The starting design was a 79-residue minibinder, two helices joined by a loop, lying across the strands and loops of a DUF306 domain-containing protein from Nocardia.

Target sequence: MGTMIHRVATGLGIAVLLTGCQSADHASVSPSPTTVASHPVDTTPVGATWNVPKAFLGQWKGDAVNGPAITMSIGAGKNSEEIATTSTVDRQSGNRCEHAQRVILVTETELTFSARLLGGAGCAADGATTIVDLRPDGALDYTAPAGPTGTITAVLRRTP

Starting design: NPEETFDEEVRRQLRRNFRQFRELMRSFFEHRAAQAAAAGEEEPPLDEIEIRLLRKIRRQYRQFIELLLEFYRRRRARQ

Co-folded model of the target and the binder:
Amino acid sequence: MGTMIHRVATGLGIAVLLTGCQSADHASVSPSPTTVASHPVDTTPVGATWNVPKAFLGQWKGDAVNGPAITMSIGAGKNSEEIATTSTVDRQSGNRCEHAQRVILVTETELTFSARLLGGAGCAADGATTIVDLRPDGALDYTAPAGPTGTITAVLRRTP
Amino acid sequence: NPEETFDEEVRRQLRRNFRQFRELMRSFFEHRAAQAAAAGEEEPPLDEIEIRLLRKIRRQYRQFIELLLEFYRRRRARQ
């Protein structure tokens, strides 16, 4: 898995830029006529929304199952900006971790962040990924590393 | 000129898509490196975050290819 992932990640990035421009025979990516593939190419790629949607803005709180209390503040801004902060408090030890969160992918229903550790010990390192999904009821599904290992999940609800 | 405006828009979208692709790849490898360091010698199985990042990376790559093919299709039709 690691070898295949490494090769795929590197090769695809380079090969697409160097060779994809000359492929004239690939006029149809979807040969089956599920009527969608050739007609309305959504020129908006995944994450084409650059501004953080309004539904994500605000202060959010929740508790991870068998894990920390979580507070998250999400502000206005656009892709590549540090528009959020997270604070977690281990309920047994009192250990606090704080991260600045730079959004790297924005959609109407999901934000993906790259973290920068602001303070705390035993916390997720710089570059750790946090994912937030907008639930139909307006709450957020939060997924992040628990620390060097492990994953925490929680439902975050907006606070006034 | 509508054709030039379309070409510029597609180029802008290709650049954004590629930048996001690079950010997702960086995020995946940084997360993977942290997991490997914590696990010691053996590489751990992919966790939920890594799996989700791979799906996003694959989707972003597919979108990039579709944009390239549409760009070429439109240019060829003009010739």

Helix 1 ran past the target's W50, R102, I104 and L105. Helix 2 set I49 against target T129 and T143 to P145, while its R52 and K56 paired with target E110. All structures and outcomes here were computed, so each verdict is a prediction with no assay behind it.

## Mutant 1

With F21->L, L24->V and L53->R, the binder ended up with far worse predicted binding. No reliable pose emerged. F21 had made no lasting contact, but L24 in helix 1 had rested on target L105, and L53 in helix 2 on target T129. Shortening one leucine and charging the other may have spoiled that packing.

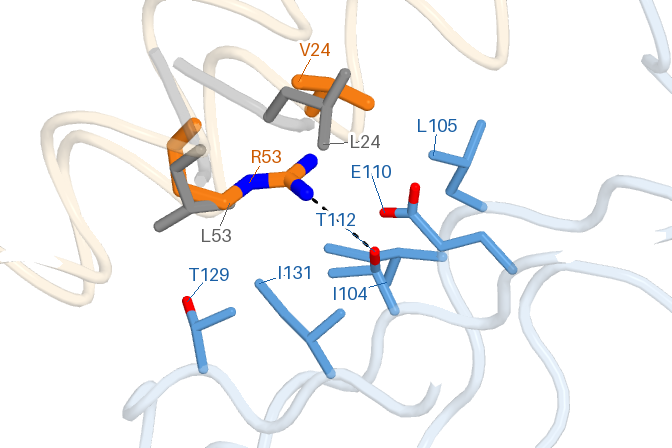
L53->R and L24->V near target L105 and T129, with old side chains gray, new ones orange and target residues blue. In every panel, a dashed line is a polar contact in that particular model; the description keeps to bonds found in a majority of the models.

## Mutant 2

Benchmarked against the running best, the F18->N, M25->Q and Q35->Y mutant ranked about equally for predicted binding. Helix 1 positions 18 and 25 had no steady hold on the target before or after, which may explain their tolerance of polar residues. Y35 settled against target T149 without evident benefit, and the starting design stayed.

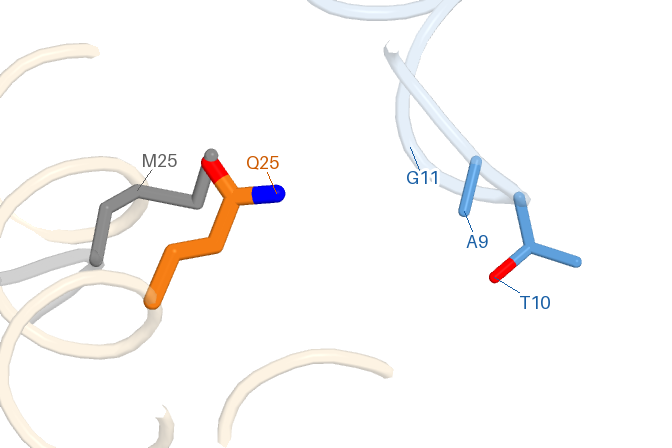
M25->Q with target A9, T10 and G11.

## Mutant 3

Carrying N17->S, D47->S, Y61->N and Y72->L, the binder was predicted to perform like the running best. The old side chains had at most grazed the target, and the new ones did not engage it. The binder's Q20 gained hydrogen bonds to target N79 and I104, while its E23 slipped off I104. Nothing was kept.

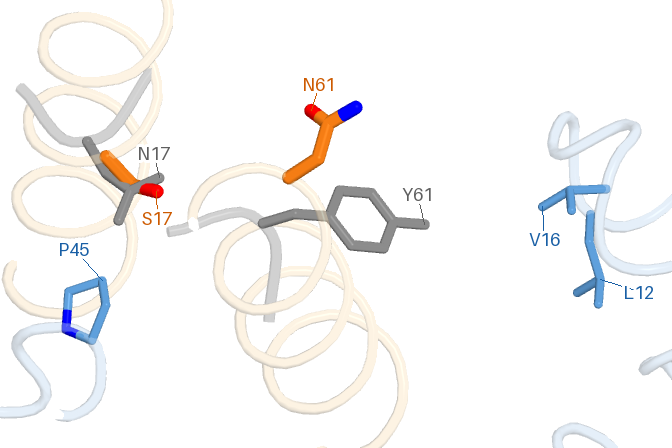
Y61->N and N17->S with target L12, V16 and P45.

## Mutant 4

Against the running best, E8->R, E23->D, M25->I and F29->L were predicted to give a better binder. Of these helix 1 positions, only 23 was firmly in the interface, and the shorter aspartate retained both the salt bridge to target R102 and the contact with I104. The pose moved, letting the binder's Q20 reach target L105 and the T49 backbone. That may have helped, though no single mutation could be credited. All four were carried forward.

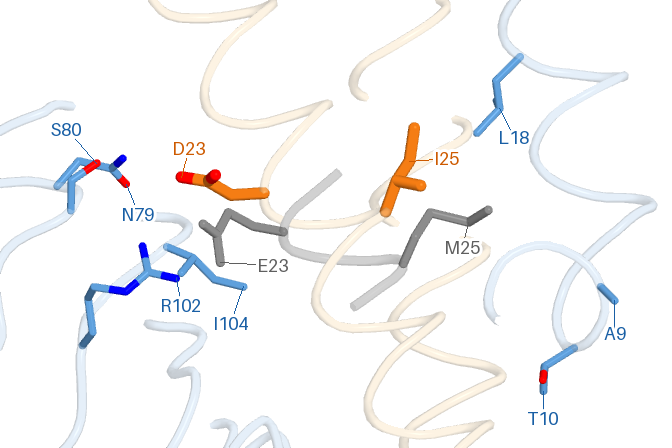
E23->D and M25->I with target R102, I104 and L18.

## Mutant 5

As for F21->Y, D23->N, L24->T and R32->W, modelled binding ended up far worse. The binder could not be placed with any certainty. Asparagine removed the charge facing target R102, and threonine put a small polar group where leucine had met target L105. Either seemed a likelier cause than positions 21 and 32, which had not been holding the target.

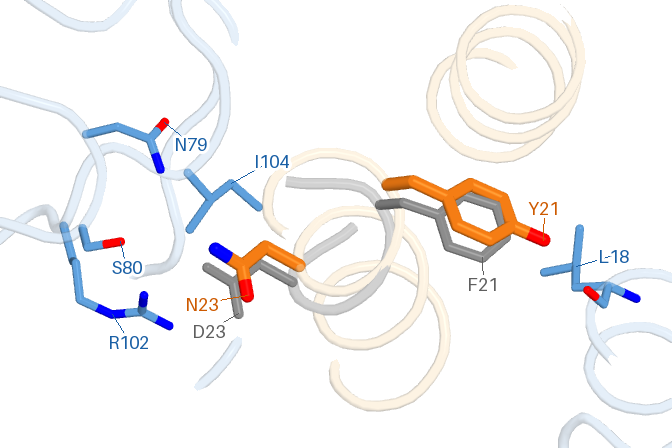
D23->N and F21->Y, laid onto the earlier pose, near target R102 and I104.

## Mutant 6

The R16->G, Q20->M and E42->P mutant ranked far below the running best for predicted binding. Its pose was unresolved. R16 had lain on target W50, and Q20 had touched target W50, L105 and the T49 backbone. Glycine removes a side chain and destabilizes helices, while proline could have constrained the binder's loop, but the effects could not be separated.

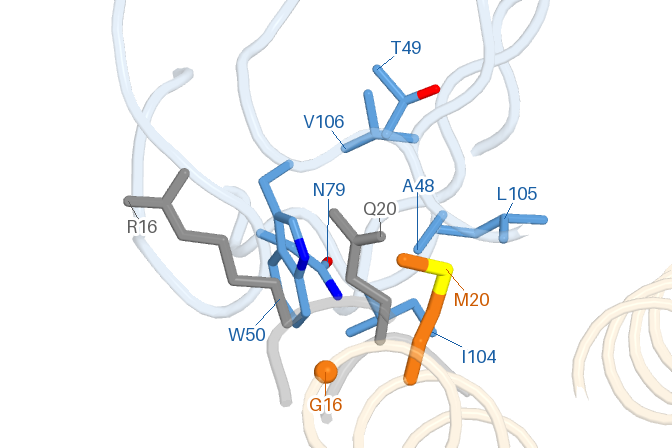
Q20->M and R16->G near target T49, W50 and L105.

## Mutant 7

With D23->H, Q35->H, I57->F and E70->Y, the binder was predicted to underperform the running best by a wide margin. No dependable pose was found. Only D23 had been making substantial contacts, so losing the acid beside target R102 was again a suspect, though a bulkier residue at 57 might also have disturbed the binder's fold.

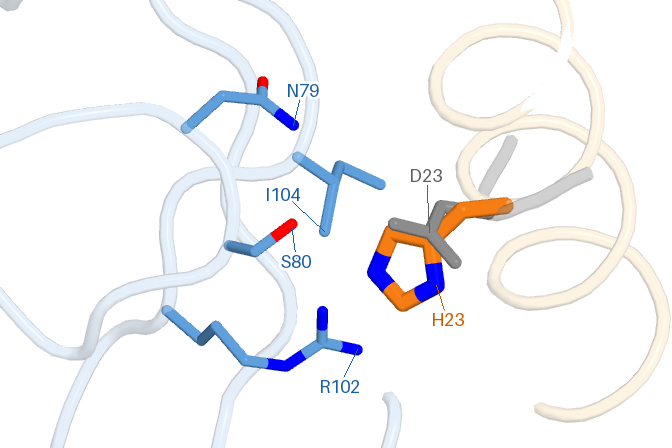
D23->H, laid onto the earlier pose, near target R102 and I104.

## Mutant 8

Against the running best, Q20->M, E43->D and R52->M were predicted to make a far better binder. M20 gave up a backbone hydrogen bond and nestled among target A48, W50, N79 and L105. In helix 2, M52 lost arginine's salt bridges to target E110 and D133 but lay on I131 and T143, while the binder's R59 picked up E110. D43, in the loop, stayed clear.

Flexible, nonpolar methionine plausibly suited both patches, and evidently Q20->M had not been enough by itself to doom mutant 6. All three mutations were carried forward.

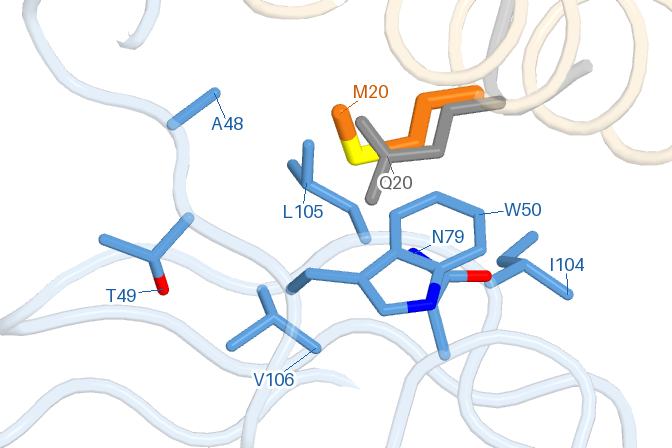
Q20->M near target A48, W50, N79 and L105, with the old binder laid onto the new pose.

## Mutant 9

As for Q13->L, R16->H, L53->R and Q63->E, predicted binding ended up far worse. There was no trustworthy pose to inspect. The mutations replaced side chains that had met target W50 (R16), T129 (L53) and V46 (Q63). L53->R also appeared in mutant 1, suggesting that a long, charged residue fitted poorly over T129.

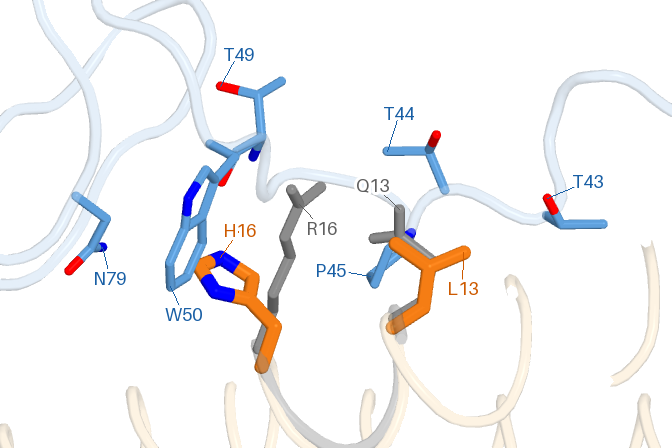
R16->H and Q13->L, laid onto the earlier pose, near target P45 and W50.

## Mutant 10

Benchmarked against the running best, M20->T, E48->K and R59->Y ranked far lower for predicted binding. T20 hydrogen-bonded to target N79 and still touched L105, but no longer reached A48 or W50. Y59 could not maintain the salt bridge to target E110, and position 48 stayed peripheral. The new hydrogen bond apparently did not repay the lost packing and charge pairing.

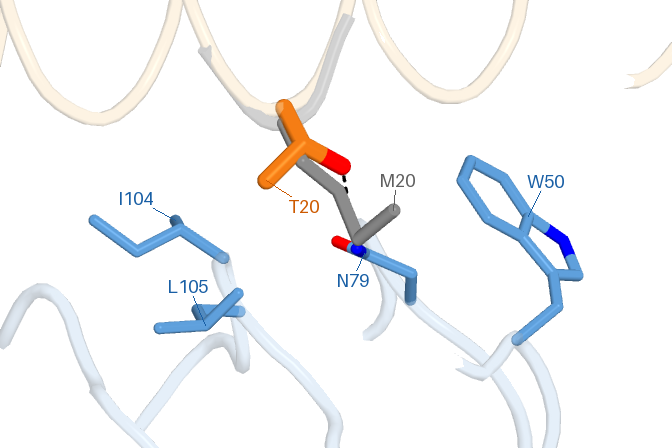
M20->T near target W50, N79 and L105, with the old binder laid onto the new pose.

## Mutant 11

Carrying S27->A, E30->T and A34->Q, the binder was predicted to outperform the running best. Along helix 1, A27 gave up serine's hydrogen bond to target T129, T30 settled onto target G127, and Q34 reached the backbone of target D126. Compact residues may have let the helix approach this loop, with glutamine supplying a polar anchor. The three were carried forward together.

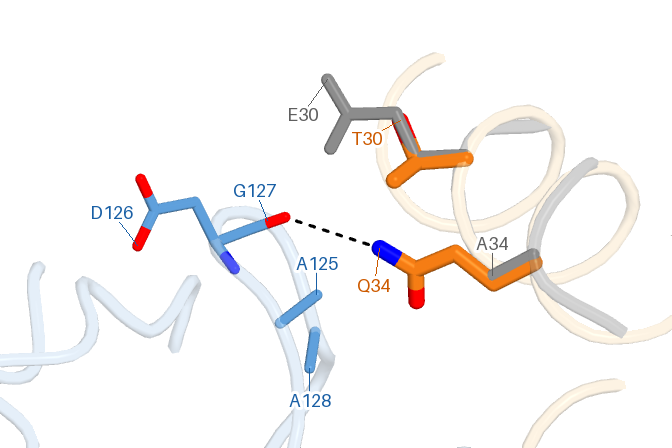
A34->Q and E30->T near target D126 and G127, with the old binder laid onto the new pose.

## Mutant 12

Against the running best, K56->I, I57->L and R59->E were predicted to leave a far poorer binder. K56 and R59 had both formed salt bridges with target E110, and both were lost. I56 still touched target L105 and E110 but not I131, while 57 remained outside the interface. Leaving E110 unpaired and adding an acid nearby was the likely cost.

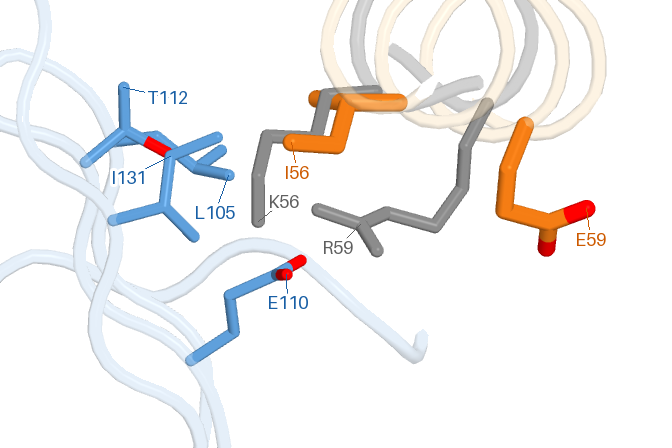
K56->I and R59->E near target L105, E110 and I131, with the old binder laid onto the new pose.

## Mutant 13

With F28->I, M52->R and Q63->H, the binder ended up with worse modelled binding. R52 recovered its salt bridges to target E110 and D133, but the binder's R59 lost E110 and its K56 left target I131. H63 found target T43, and 28 stayed out of contact. Arginine at 52 may have competed with its neighbors, consistent with mutant 8.

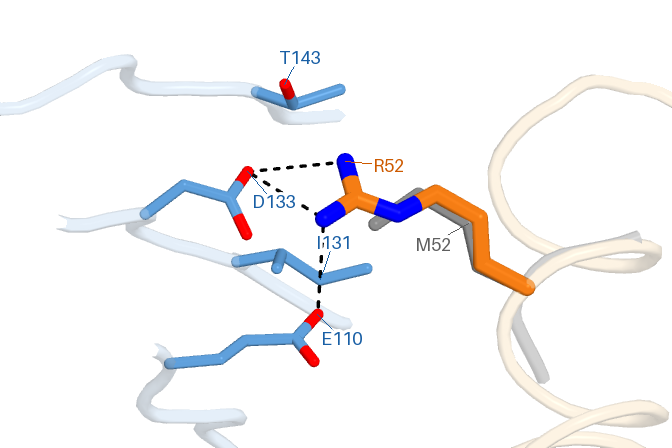
M52->R near target E110, I131 and D133.

## Mutant 14

The R16->L, I49->L and R55->N mutant ranked below the running best for predicted binding. L16 spread over target A48, W50 and N79, but the binder's M20 lost W50. L49 retained most of isoleucine's contacts, missing only target T151, and 55 stayed disengaged. Both leucines may have fitted these surfaces less well despite being nonpolar.

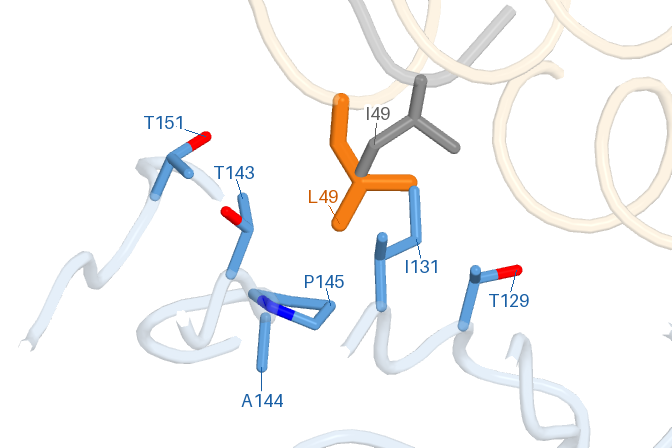
I49->L near target T129, T143, P145 and T151.

## Mutant 15

Carrying A27->K, A38->V and L67->V, the binder was predicted to fall far short of the running best. K27 made hydrogen bonds to target S114 and the G127 backbone, yet the binder's T30 and Q34 both came away from the target loop. V38 only brushed target P148, and 67 made no steady contact. The long lysine probably propped helix 1 away.

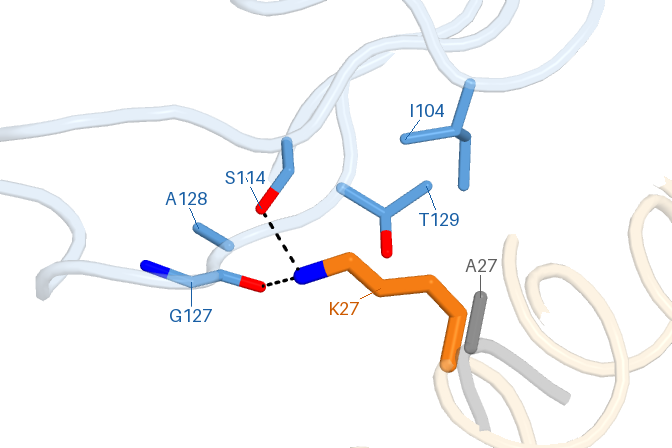
A27->K near target I104, S114 and G127.

## Mutant 16

Against the running best, F18->L, T30->D and D47->Q were predicted to give a poorer binder. Q47, in the binder's loop, gained hydrogen bonds to the backbone of target P148 and T149, but D30 lost threonine's contact with target G127. Position 18 stayed uninvolved. An acid at 30 may have been unwelcome near target D126, which would also fit mutant 11.

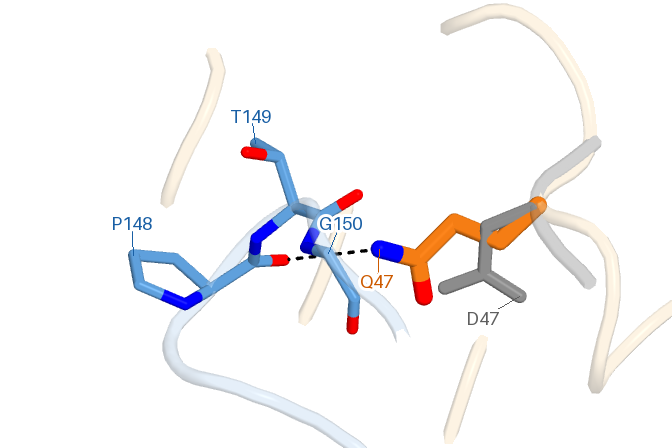
D47->Q near target P148 and T149, with the old binder laid onto the new pose.

## Mutant 17

As for R16->K, A38->S, L53->I and R58->K, predicted binding ended up worse. K16 still lay on target W50, I53 still met target T129, and S38 traded packing on target P148 for a hydrogen bond to its backbone. Position 58 remained free. These similar contacts did not explain the drop.

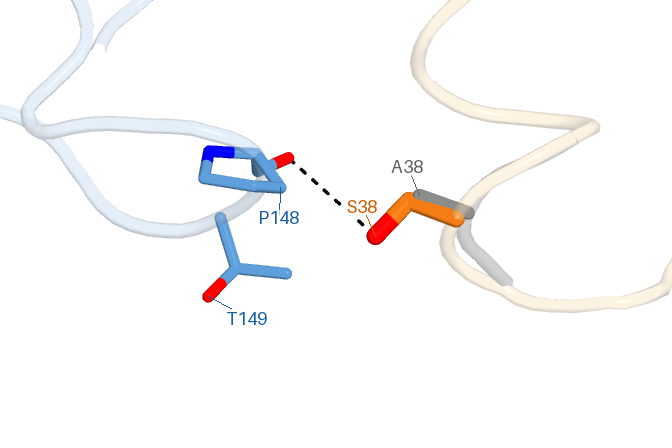
A38->S near target P148 and T149, with the old binder laid onto the new pose.

## Mutant 18

Benchmarked against the running best, Q13->F, N17->R, M52->Y and R62->Y ranked far lower for predicted binding. Y52 hydrogen-bonded to target E110 and T112, but the binder's R59 lost E110 and its K56 lost target I131, just as with arginine at 52. The other mutations hardly reached the target, so crowding by the ring was a reasonable suspect.

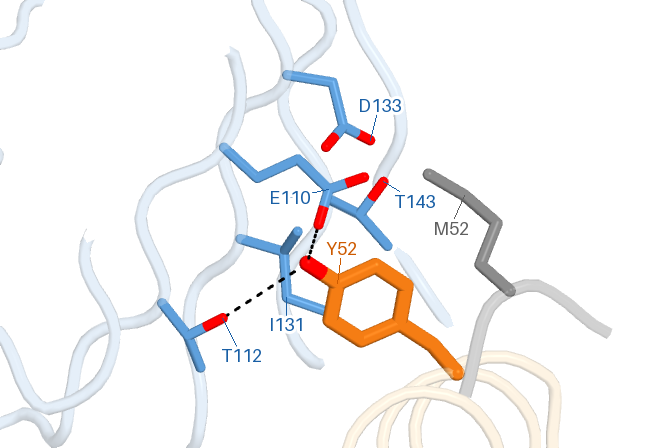
M52->Y near target E110, T112 and I131.

## Mutant 19

With F28->Y, M52->F and I57->E, the binder was predicted to underperform the running best badly. No convincing pose emerged. M52 had lain on target I131 and T143, where another rigid ring may not have fitted. Positions 28 and 57 had not been gripping the target, but making them more polar could have unsettled the binder's own packing.

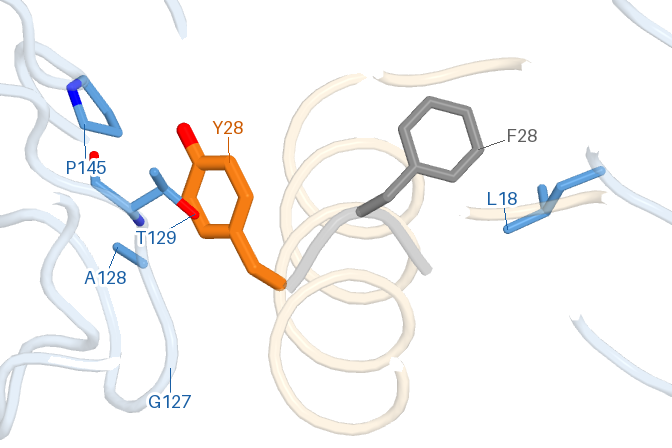
F28->Y, laid onto the earlier pose, near target G127, T129 and P145.

## The overall best

Mutant 11, which also held the mutations from mutants 4 and 8, finished best. Its predicted binding was far better than the starting design's, and its interface was modelled with confidence.

Final design: NPEETFDREVRRQLRRNFRMFRDLIRAFLTHRAQQAAAAGEEDPPLDEIEIMLLRKIRRQYRQFIELLLEFYRRRRARQ

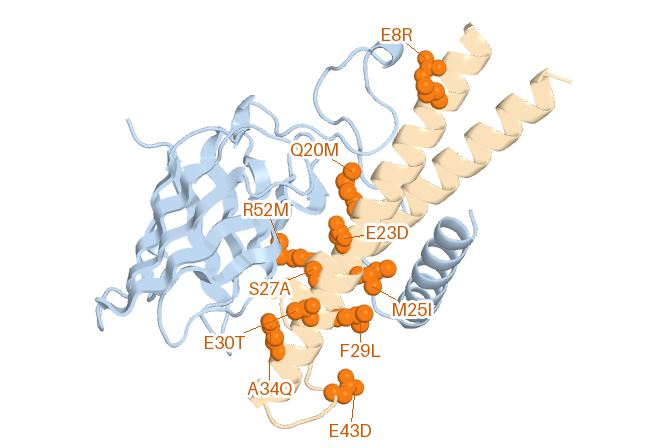
The whole final complex, with the target pale blue, the binder pale orange and side chains that differ from the start as orange spheres.

Since mutations always came in groups, the preferences at single positions are inferences. On helix 1, the predictions favored R16 on target W50, methionine at 20 between target W50 and L105, and leucine at 24 on target L105 and T112. An acid at 23 was favored too, although it ended up against target I104 without a steady salt bridge to R102. Beside the target's D126 and G127, the preferred set was a small residue at 27, threonine at 30 and glutamine at 34, with A38 further along on target P148.

On helix 2, the predictions favored nonpolar I49, M52 and L53 over the target surface formed by T129, I131 and T143 to P145, with positive K56 and R59 pairing with target E110. They disfavored arginine or aromatic rings at 52, arginine at 53, a long residue at 27, an acid at 30 or 59, and new hydrogen bonds gained at the expense of existing packing.